Biochemist: This site mixes greasy helical side chains with acidic and polar ones, so a binder has to cover the former without leaving the latter unpaired. The target is a DUF3305 domain-containing protein from Chromatiales, and the binder is a nanobody, numbered sequentially rather than by an antibody scheme.

Target: MRFQPLVNIPVAVVLARKEISRSGWTILNWEGVAVLAGERFAAGEARRQLLSEADGVAQYLWDGLRLELYRDAAETYWFNLTATEPSLFIICSEEEGGELLPIAVTADHDQSTSATEADCKVFAVPIPAEIIPQLEEFVMTHFKPQKRRKRRRDELSGDGVQ

Starting nanobody: QVQLQESGGGLVQAGGSLRLSCTVSGRTSPLYLVGWFRQAAGKGREFVAAMTSSGYSTYHTDSVKGRFTISKDSAKNTMYLQMNSLKPEDTAVYYCAHRENFGSYRSEEDYDNWGQGTQVTVSS

This is the structural model for those sequences.
């Protein structure tokens, strides 16, 4: 059974694009820069907006995307939050000419891996500070890590069947 | 096993300040919650404030918002309750407590481990 998302946070995606010329060829090199959170991004139409351009590097913003949190992924979010570099994953489809279009933002590393296997480009970026408390509350509400409480000796000696 | 050790209680005049410390030791999950509770004489234990081990998530009961601040040091093993603008009604034994699941951050029954408590007395 598939659940609906329990949390839905408006976000914008920032990518950097650099043109690289090599022996008469021009290629586009993309990097993930940031995910930004805020209600101001909720009404966006996901159009690419130029933020800055200097030294052959252009930064673009896309709004109209949402970070969705699903109850059945809470364990994966816990692993993300407790990793060395907790991250959001920007999933992009590749367009003509090497252009990218962000299509999803997720805290689920398994989803990012599946997207890569489906020929999407994926970028890991830091989790914005305003998202971290919401993600922590979500994980601690919906995922129970193993408790260290051991069975008592009287339970073991009395039962013995387990 | 998680152990909690409080310190910093004492006697202070109304309007004064006091900082309580809670040192968490033993084997913990990377993500846990430390809560502060207080118990005035003849009353039940009530929630004061809580913070996750990361320091990013904090909670305060309404009567202490703006006056009490929960924080941690860079060592991550000690959490503080800074209490400013103290009132006689803040007089209580203050306890720190630890849990690895939220459940309800306000419910003492959801906390797994407790300190011994430290007395805070606010005189008029």
């Amino acid at each position: 059974m598939r659940f609906q998302p329990l949390v839905n946070i408006p976000v914008a995606v920032v990518l950097a694009r650099k043109e690289i010329s090599r022996s008469g060829w021009t290629i586009l090199n993309w990097e993930g820069v940031a995910v930004l959170a805020g209600e101001r991004f909720a009404a966006g139409e996901a159009r690419r907006q130029l933020l800055s351009e200097a030294d052959g590097v252009a930064q673009y913003l896309w709004d109209g995307l949402r970070l969705e949190l699903y109850r059945d992924a809470a364990e994966t979010y816990w692993f993300n939050l407790t990793a060395t570099e907790p991250s959001l994953f920007i999933i992009c489809s590749e367009e003509e000419g090497g252009e990218l279009l962000p299509i999803a933002v997720t805290a689920d590393h398994d989803q990012s891996t599946s997207a890569t296997e489906a020929d999407c480009k994926v970028f890991a970026v830091p989790i914005p500070a305003e998202i971290i408390p919401q993600l922590e509350e979500f994980v601690m509400t919906h995922f129970k890590p193993q408790k260290r409480r051991k069975r008592r000796r009287d339970e073991l000696s009395g039962d013995g069947v387990q | 096993q998680v152990q909690l050790q409080e310190s910093g209680g004492g006697l202070v005049q109304a309007g004064g300040s006091l900082r309580l410390s809670c040192t968490v030791s033993g084997r913990t999950s990377p993500l846990y919650l430390v809560g502060w509770f207080r118990q005035a004489a003849g009353k039940g234990r009530e929630f004061v404030a809580a913070m996750t081990s990361s320091g990013y998530s904090t909670y305060h009961t309404d009567s202490v918002k703006g006056r009490f601040t929960i924080s941690k040091d860079s060592a991550k093993n000690t959490m503080y309750l800074q209490m400013n603008s103290l009132k006689p009604e803040d007089t209580a034994v203050y306890y720190c407590a630890h849990r690895e699941n939220f459940g309800s951050y306000r419910s003492e029954e959801d906390y797994d481990n407790w300190g011994q408590g430290t007395q805070v007395t606010v005189s008029s």

How do they meet?

Structural biologist: Every structure and outcome here comes from computation, with nothing measured. In the nanobody's CDR1, P30 rests on target T82 and L31 on target M140. In CDR2, T52, S54 and S57 hydrogen-bond to target E136, while Y56 lies against target I132. Each step is compared with the baseline, the best design so far.

Biochemist: We begin with Y32K, Y56F and D112L. Besides Y56's contact with target I132, Y32 in CDR1 grazes target M140, and D112 in CDR3 has no lasting partner.

Structural biologist: Predicted binding is weaker. The variant has no reliable pose, so its contacts cannot tell us which mutation is responsible.

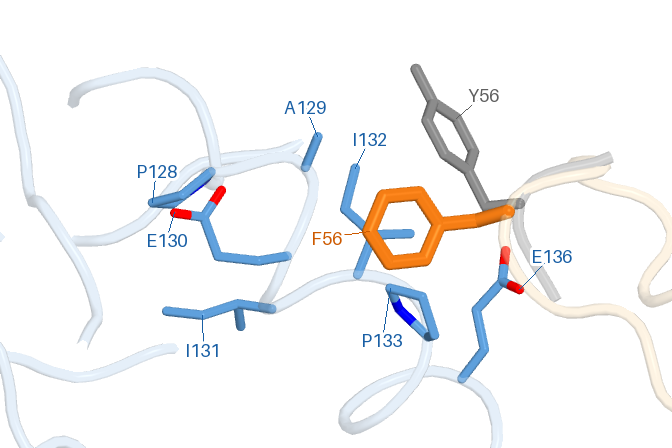
Y56F near target I132, P133 and E136, with the old side chain gray, the new one orange and target residues blue. Here and below, any dashes link polar atoms that lie close in one sampled model; the text goes by what most predictions agree on, which may be fewer bonds.

Biochemist: What about L31F alone, enlarging the side chain on target M140?

Structural biologist: It ranks worse, with no dependable placement. The ring may be too bulky for the loops as they sit in this baseline.

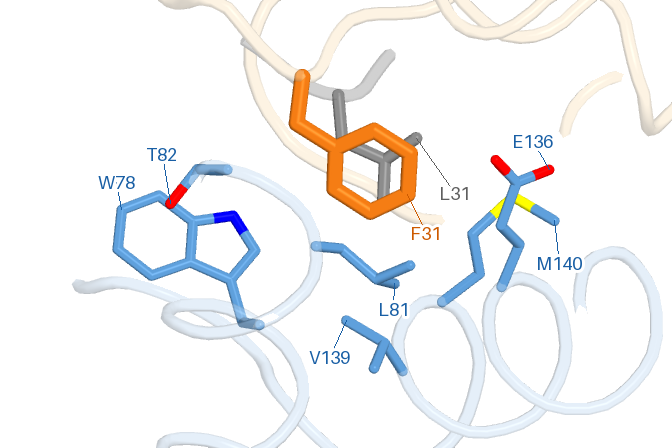
L31F among target W78, L81, T82 and M140.

Biochemist: Now Y59T in CDR2, with E100D and G103N in CDR3. The old residues only brush target E137, P145 and M140, respectively.

Structural biologist: The set is predicted to impair binding, and the pose becomes uncertain. Such faint original contacts don't explain the loss.

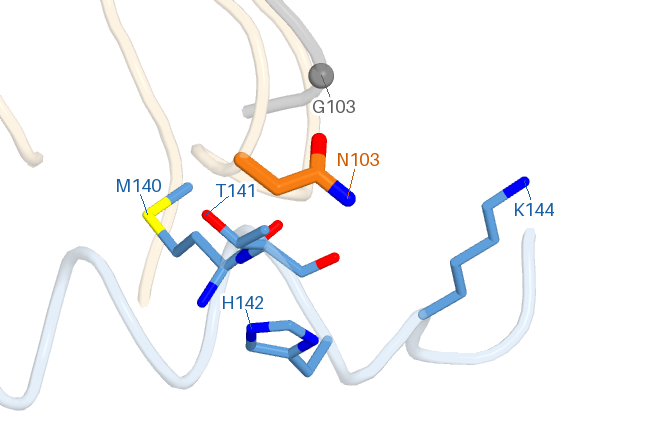
G103N near target M140, T141, H142 and K144.

Biochemist: And P30R, replacing the proline against target T82?

Structural biologist: That ranks worse, without a trustworthy pose. Proline restrains the backbone, so losing it may loosen CDR1 in this setting.

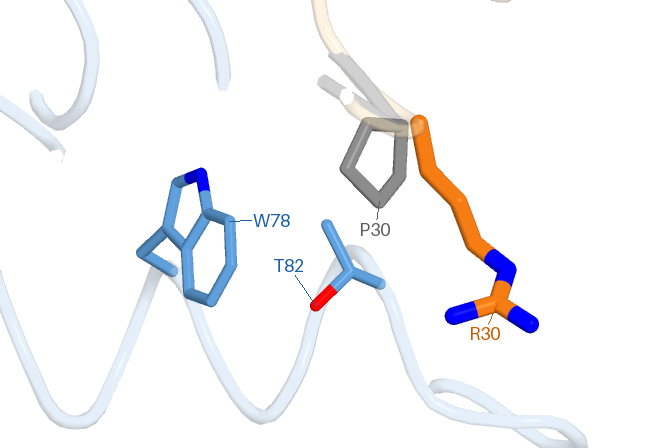
P30R near target W78 and T82.

Biochemist: Suppose L31F comes with T52S and Y56F. Those positions touch target M140, E136 and I132, in that order.

Structural biologist: Weaker predicted binding, and no settled pose. Serine keeps the hydroxyl but drops a methyl that may help cover target E136. Still, L31F alone already ranks worse here.

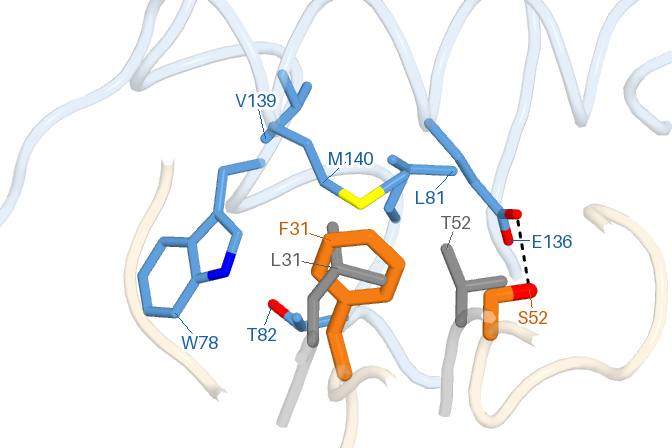
L31F and T52S near target L81, E136 and M140.

Biochemist: Next are R27E, Y56T and S57F. R27 in CDR1 makes no consistent contact, Y56 covers target I132, and S57 bonds to target E136.

Structural biologist: This variant ranks worse and cannot be placed reliably. Losing both an aromatic surface and a hydrogen-bond donor could account for that.

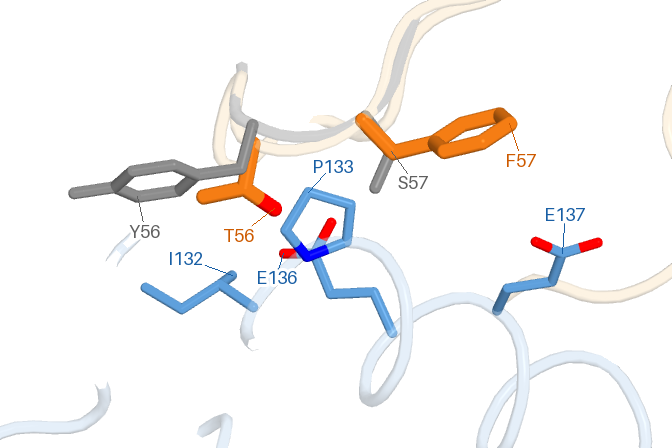
Y56T and S57F near target I132, P133, E136 and E137.

Biochemist: How does Y56P fare, changing only the residue on target I132?

Structural biologist: It is predicted to impair binding, leaving the pose unclear. Proline lacks tyrosine's reach and may distort the loop that presents hydroxyls to target E136.

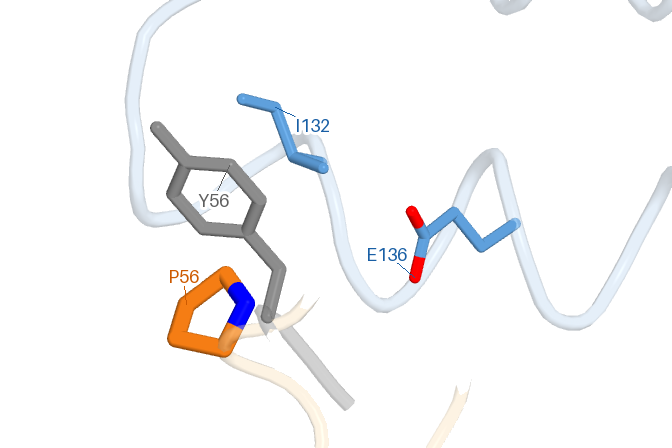
Y56P beside target I132 and E136.

Biochemist: Take L31F, T52N and S54V, altering the leucine on target M140 and hydroxyls bonded to target E136.

Structural biologist: Predicted binding is weaker, with no convincing pose. Valine's side chain cannot donate a hydrogen bond, and asparagine donates with different geometry, though neither mutation is isolated.

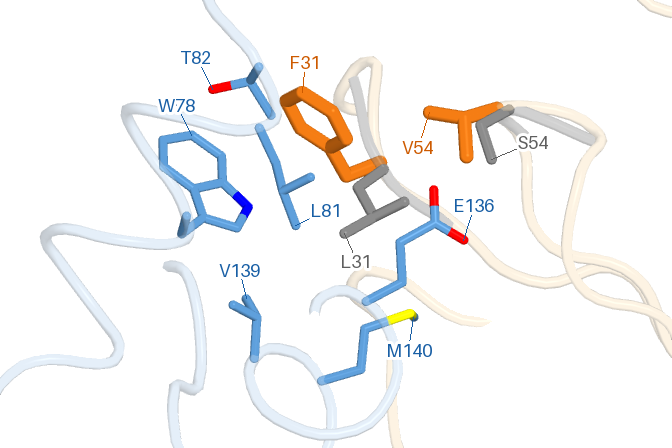
L31F and S54V near target L81, T82, E136 and M140.

Biochemist: Then P30R with L33V and S104G. P30 sits on target T82, L33 in CDR1 skims target M140, and S104 in CDR3 has no regular partner.

Structural biologist: This ranks better, and all three mutations enter the baseline. R30 lies against target T82 and hydrogen-bonds to its backbone, while V33 still skims M140 and G104 remains unengaged. The nanobody shifts: its L31 leaves target M140 for L81 and T82, and its T52 picks up M140. Since P30R alone ranks worse, the smaller side chains at 33 and 104 may allow a pose in which arginine is useful.

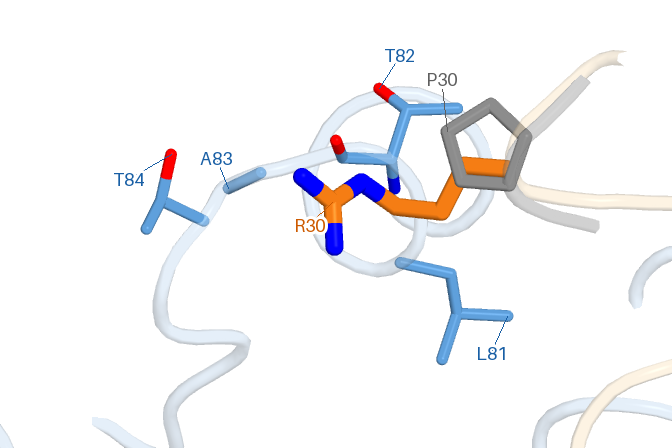
P30R beside target L81, T82, A83 and T84.

Biochemist: What of R30Q, S54G and S57R? R30 holds target T82, and both serines bond to target E136.

Structural biologist: Predicted binding is far weaker, and no pose is credible. Arginine could in principle pair with glutamate, but may be too long to replace a serine so close to it. The losses at 30 and 54 could matter as much.

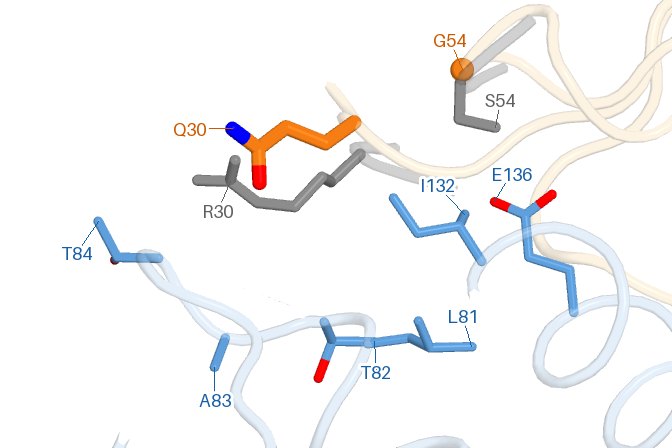
R30Q and S54G near target T82, T84, I132 and E136.

Biochemist: Consider F102Y in CDR3, where the ring lies against target E136 and M140.

Structural biologist: It is predicted to improve binding and joins the baseline. Tyrosine keeps those contacts, reaches target L81 and hydrogen-bonds to E136. The added hydroxyl probably suits a spot where a carboxylate borders greasy side chains.

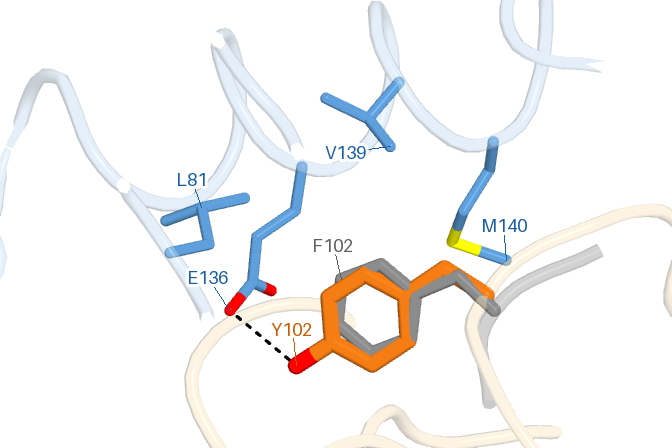
F102Y among target L81, E136, V139 and M140.

Biochemist: Now Y56D, G104R and Y105M. Y56 currently spans target A129, I132 and P133, G104 has no stable contact, and Y105 in CDR3 leans on target M140.

Structural biologist: The combination ranks far worse and has no dependable pose. Aspartate would put a charge on a nonpolar patch near acidic target E136, and arginine might crowd CDR3.

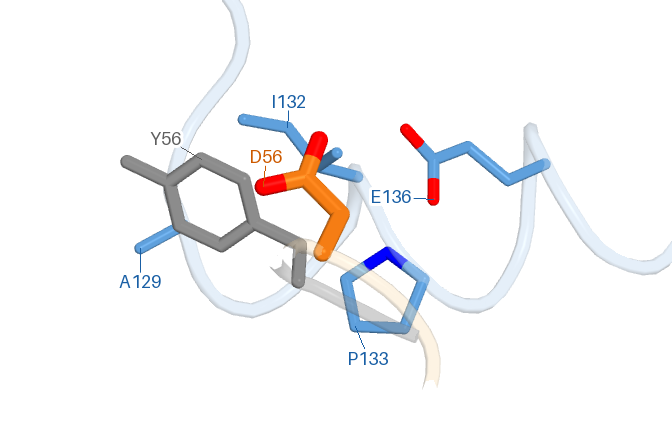
Y56D near target A129, I132, P133 and E136.

Biochemist: And Y102M, G104N and Y105L? Y102 touches target L81 and M140 and bonds to E136, Y105 meets M140, and G104 is free.

Structural biologist: They are predicted to impair binding greatly, and the placement is uncertain. Flexible or branched side chains may substitute poorly for flat rings, and the tyrosine hydroxyls go too. Replacing the glycine could also contribute.

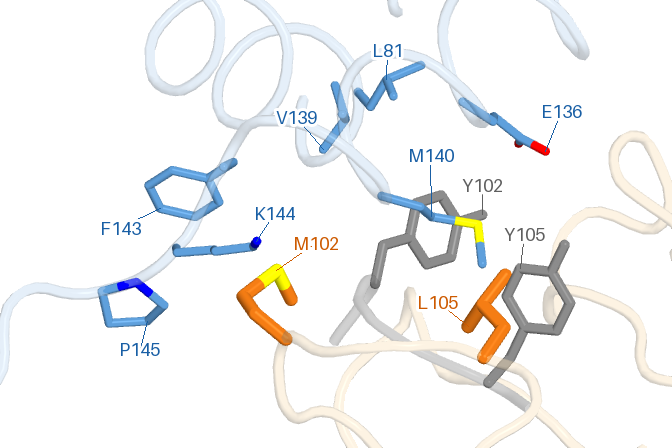
Y102M and Y105L near target L81, E136, M140 and F143.

Biochemist: What happens with L31F, N101G and G103N? L31 now rests on target L81 and T82. In CDR3, N101 grazes target W78 and G103 grazes target M140.

Structural biologist: Predicted binding is far stronger, making this the baseline. F31 nestles among target W78, L81, T82, E136, V139 and M140. The backbone of G101 hydrogen-bonds to target W78, while N103 pairs backbone to backbone with target F143 and lies against K144. As the pose shifts, the nanobody's S29 and R30 settle on target T82, R30 reaches T84, and Y102 gives up E136 and M140. L31F and G103N both appear in earlier variants that rank worse, so I infer that the rearranged loops accommodate them. No single mutation can take the credit.

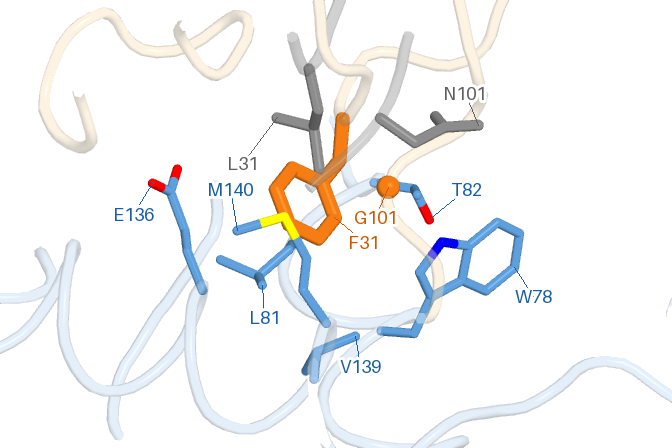
L31F and N101G near target W78, L81, T82, V139 and M140.

Biochemist: Next, F31Q, R99V and D110L. F31 fills that hollow between target W78 and M140, while R99 and D110 in CDR3 have no persistent target contacts.

Structural biologist: It ranks far worse. Q31 keeps only target T82, V99 stays unengaged, and L110 just brushes target K147. The pose moves, with the nanobody's S29 and R30 losing their hold and Y102 returning to target L81 and E136. A polar amide probably fills the hollow poorly, although the other mutations may also disturb CDR3.

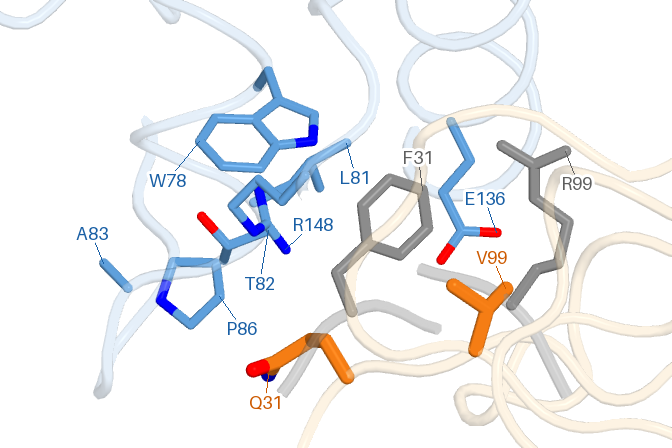
F31Q and R99V near target W78, L81, T82 and E136.

Biochemist: Which design comes out best overall?

Structural biologist: The one carrying P30R, L31F, L33V, N101G, F102Y, G103N and S104G. It ranks far better than the start, and its predicted interface is confident.

Final nanobody: QVQLQESGGGLVQAGGSLRLSCTVSGRTSRFYVVGWFRQAAGKGREFVAAMTSSGYSTYHTDSVKGRFTISKDSAKNTMYLQMNSLKPEDTAVYYCAHREGYNGYRSEEDYDNWGQGTQVTVSS

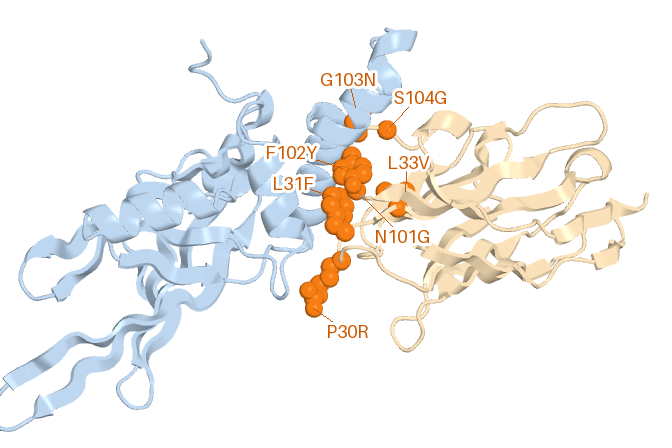
The final complex, with the target pale blue, the nanobody pale orange and side chains that differ from the start as orange spheres.

Biochemist: So what does this target want from a binder?

Structural biologist: The predictions favor an aromatic ring at binder position 31, between target W78, L81, V139 and M140, provided the surrounding loops accommodate it. Beside it, binder S29 and R30 cover target T82. They also favor small hydroxyl side chains at binder 52, 54 and 57 for target E136, and tyrosine at 56 over target A129 and I132.

In CDR3, Y102 ends up against target W78, F143 and P145, while the backbones of G101, N103 and G104 hydrogen-bond to target W78, F143 and M140, respectively. Glycine at 101 and 104 plausibly permits that close approach.

The predictions argue against stripping the CDR2 hydroxyls, putting proline or an acid at 56, making 31 polar, enlarging 104, or removing the rings at 102 and 105, though most of that evidence comes from combined mutations. They favor fitting CDR1 and CDR3 together, since a side chain that ranks worse alone can belong in the best design once the loops around it change.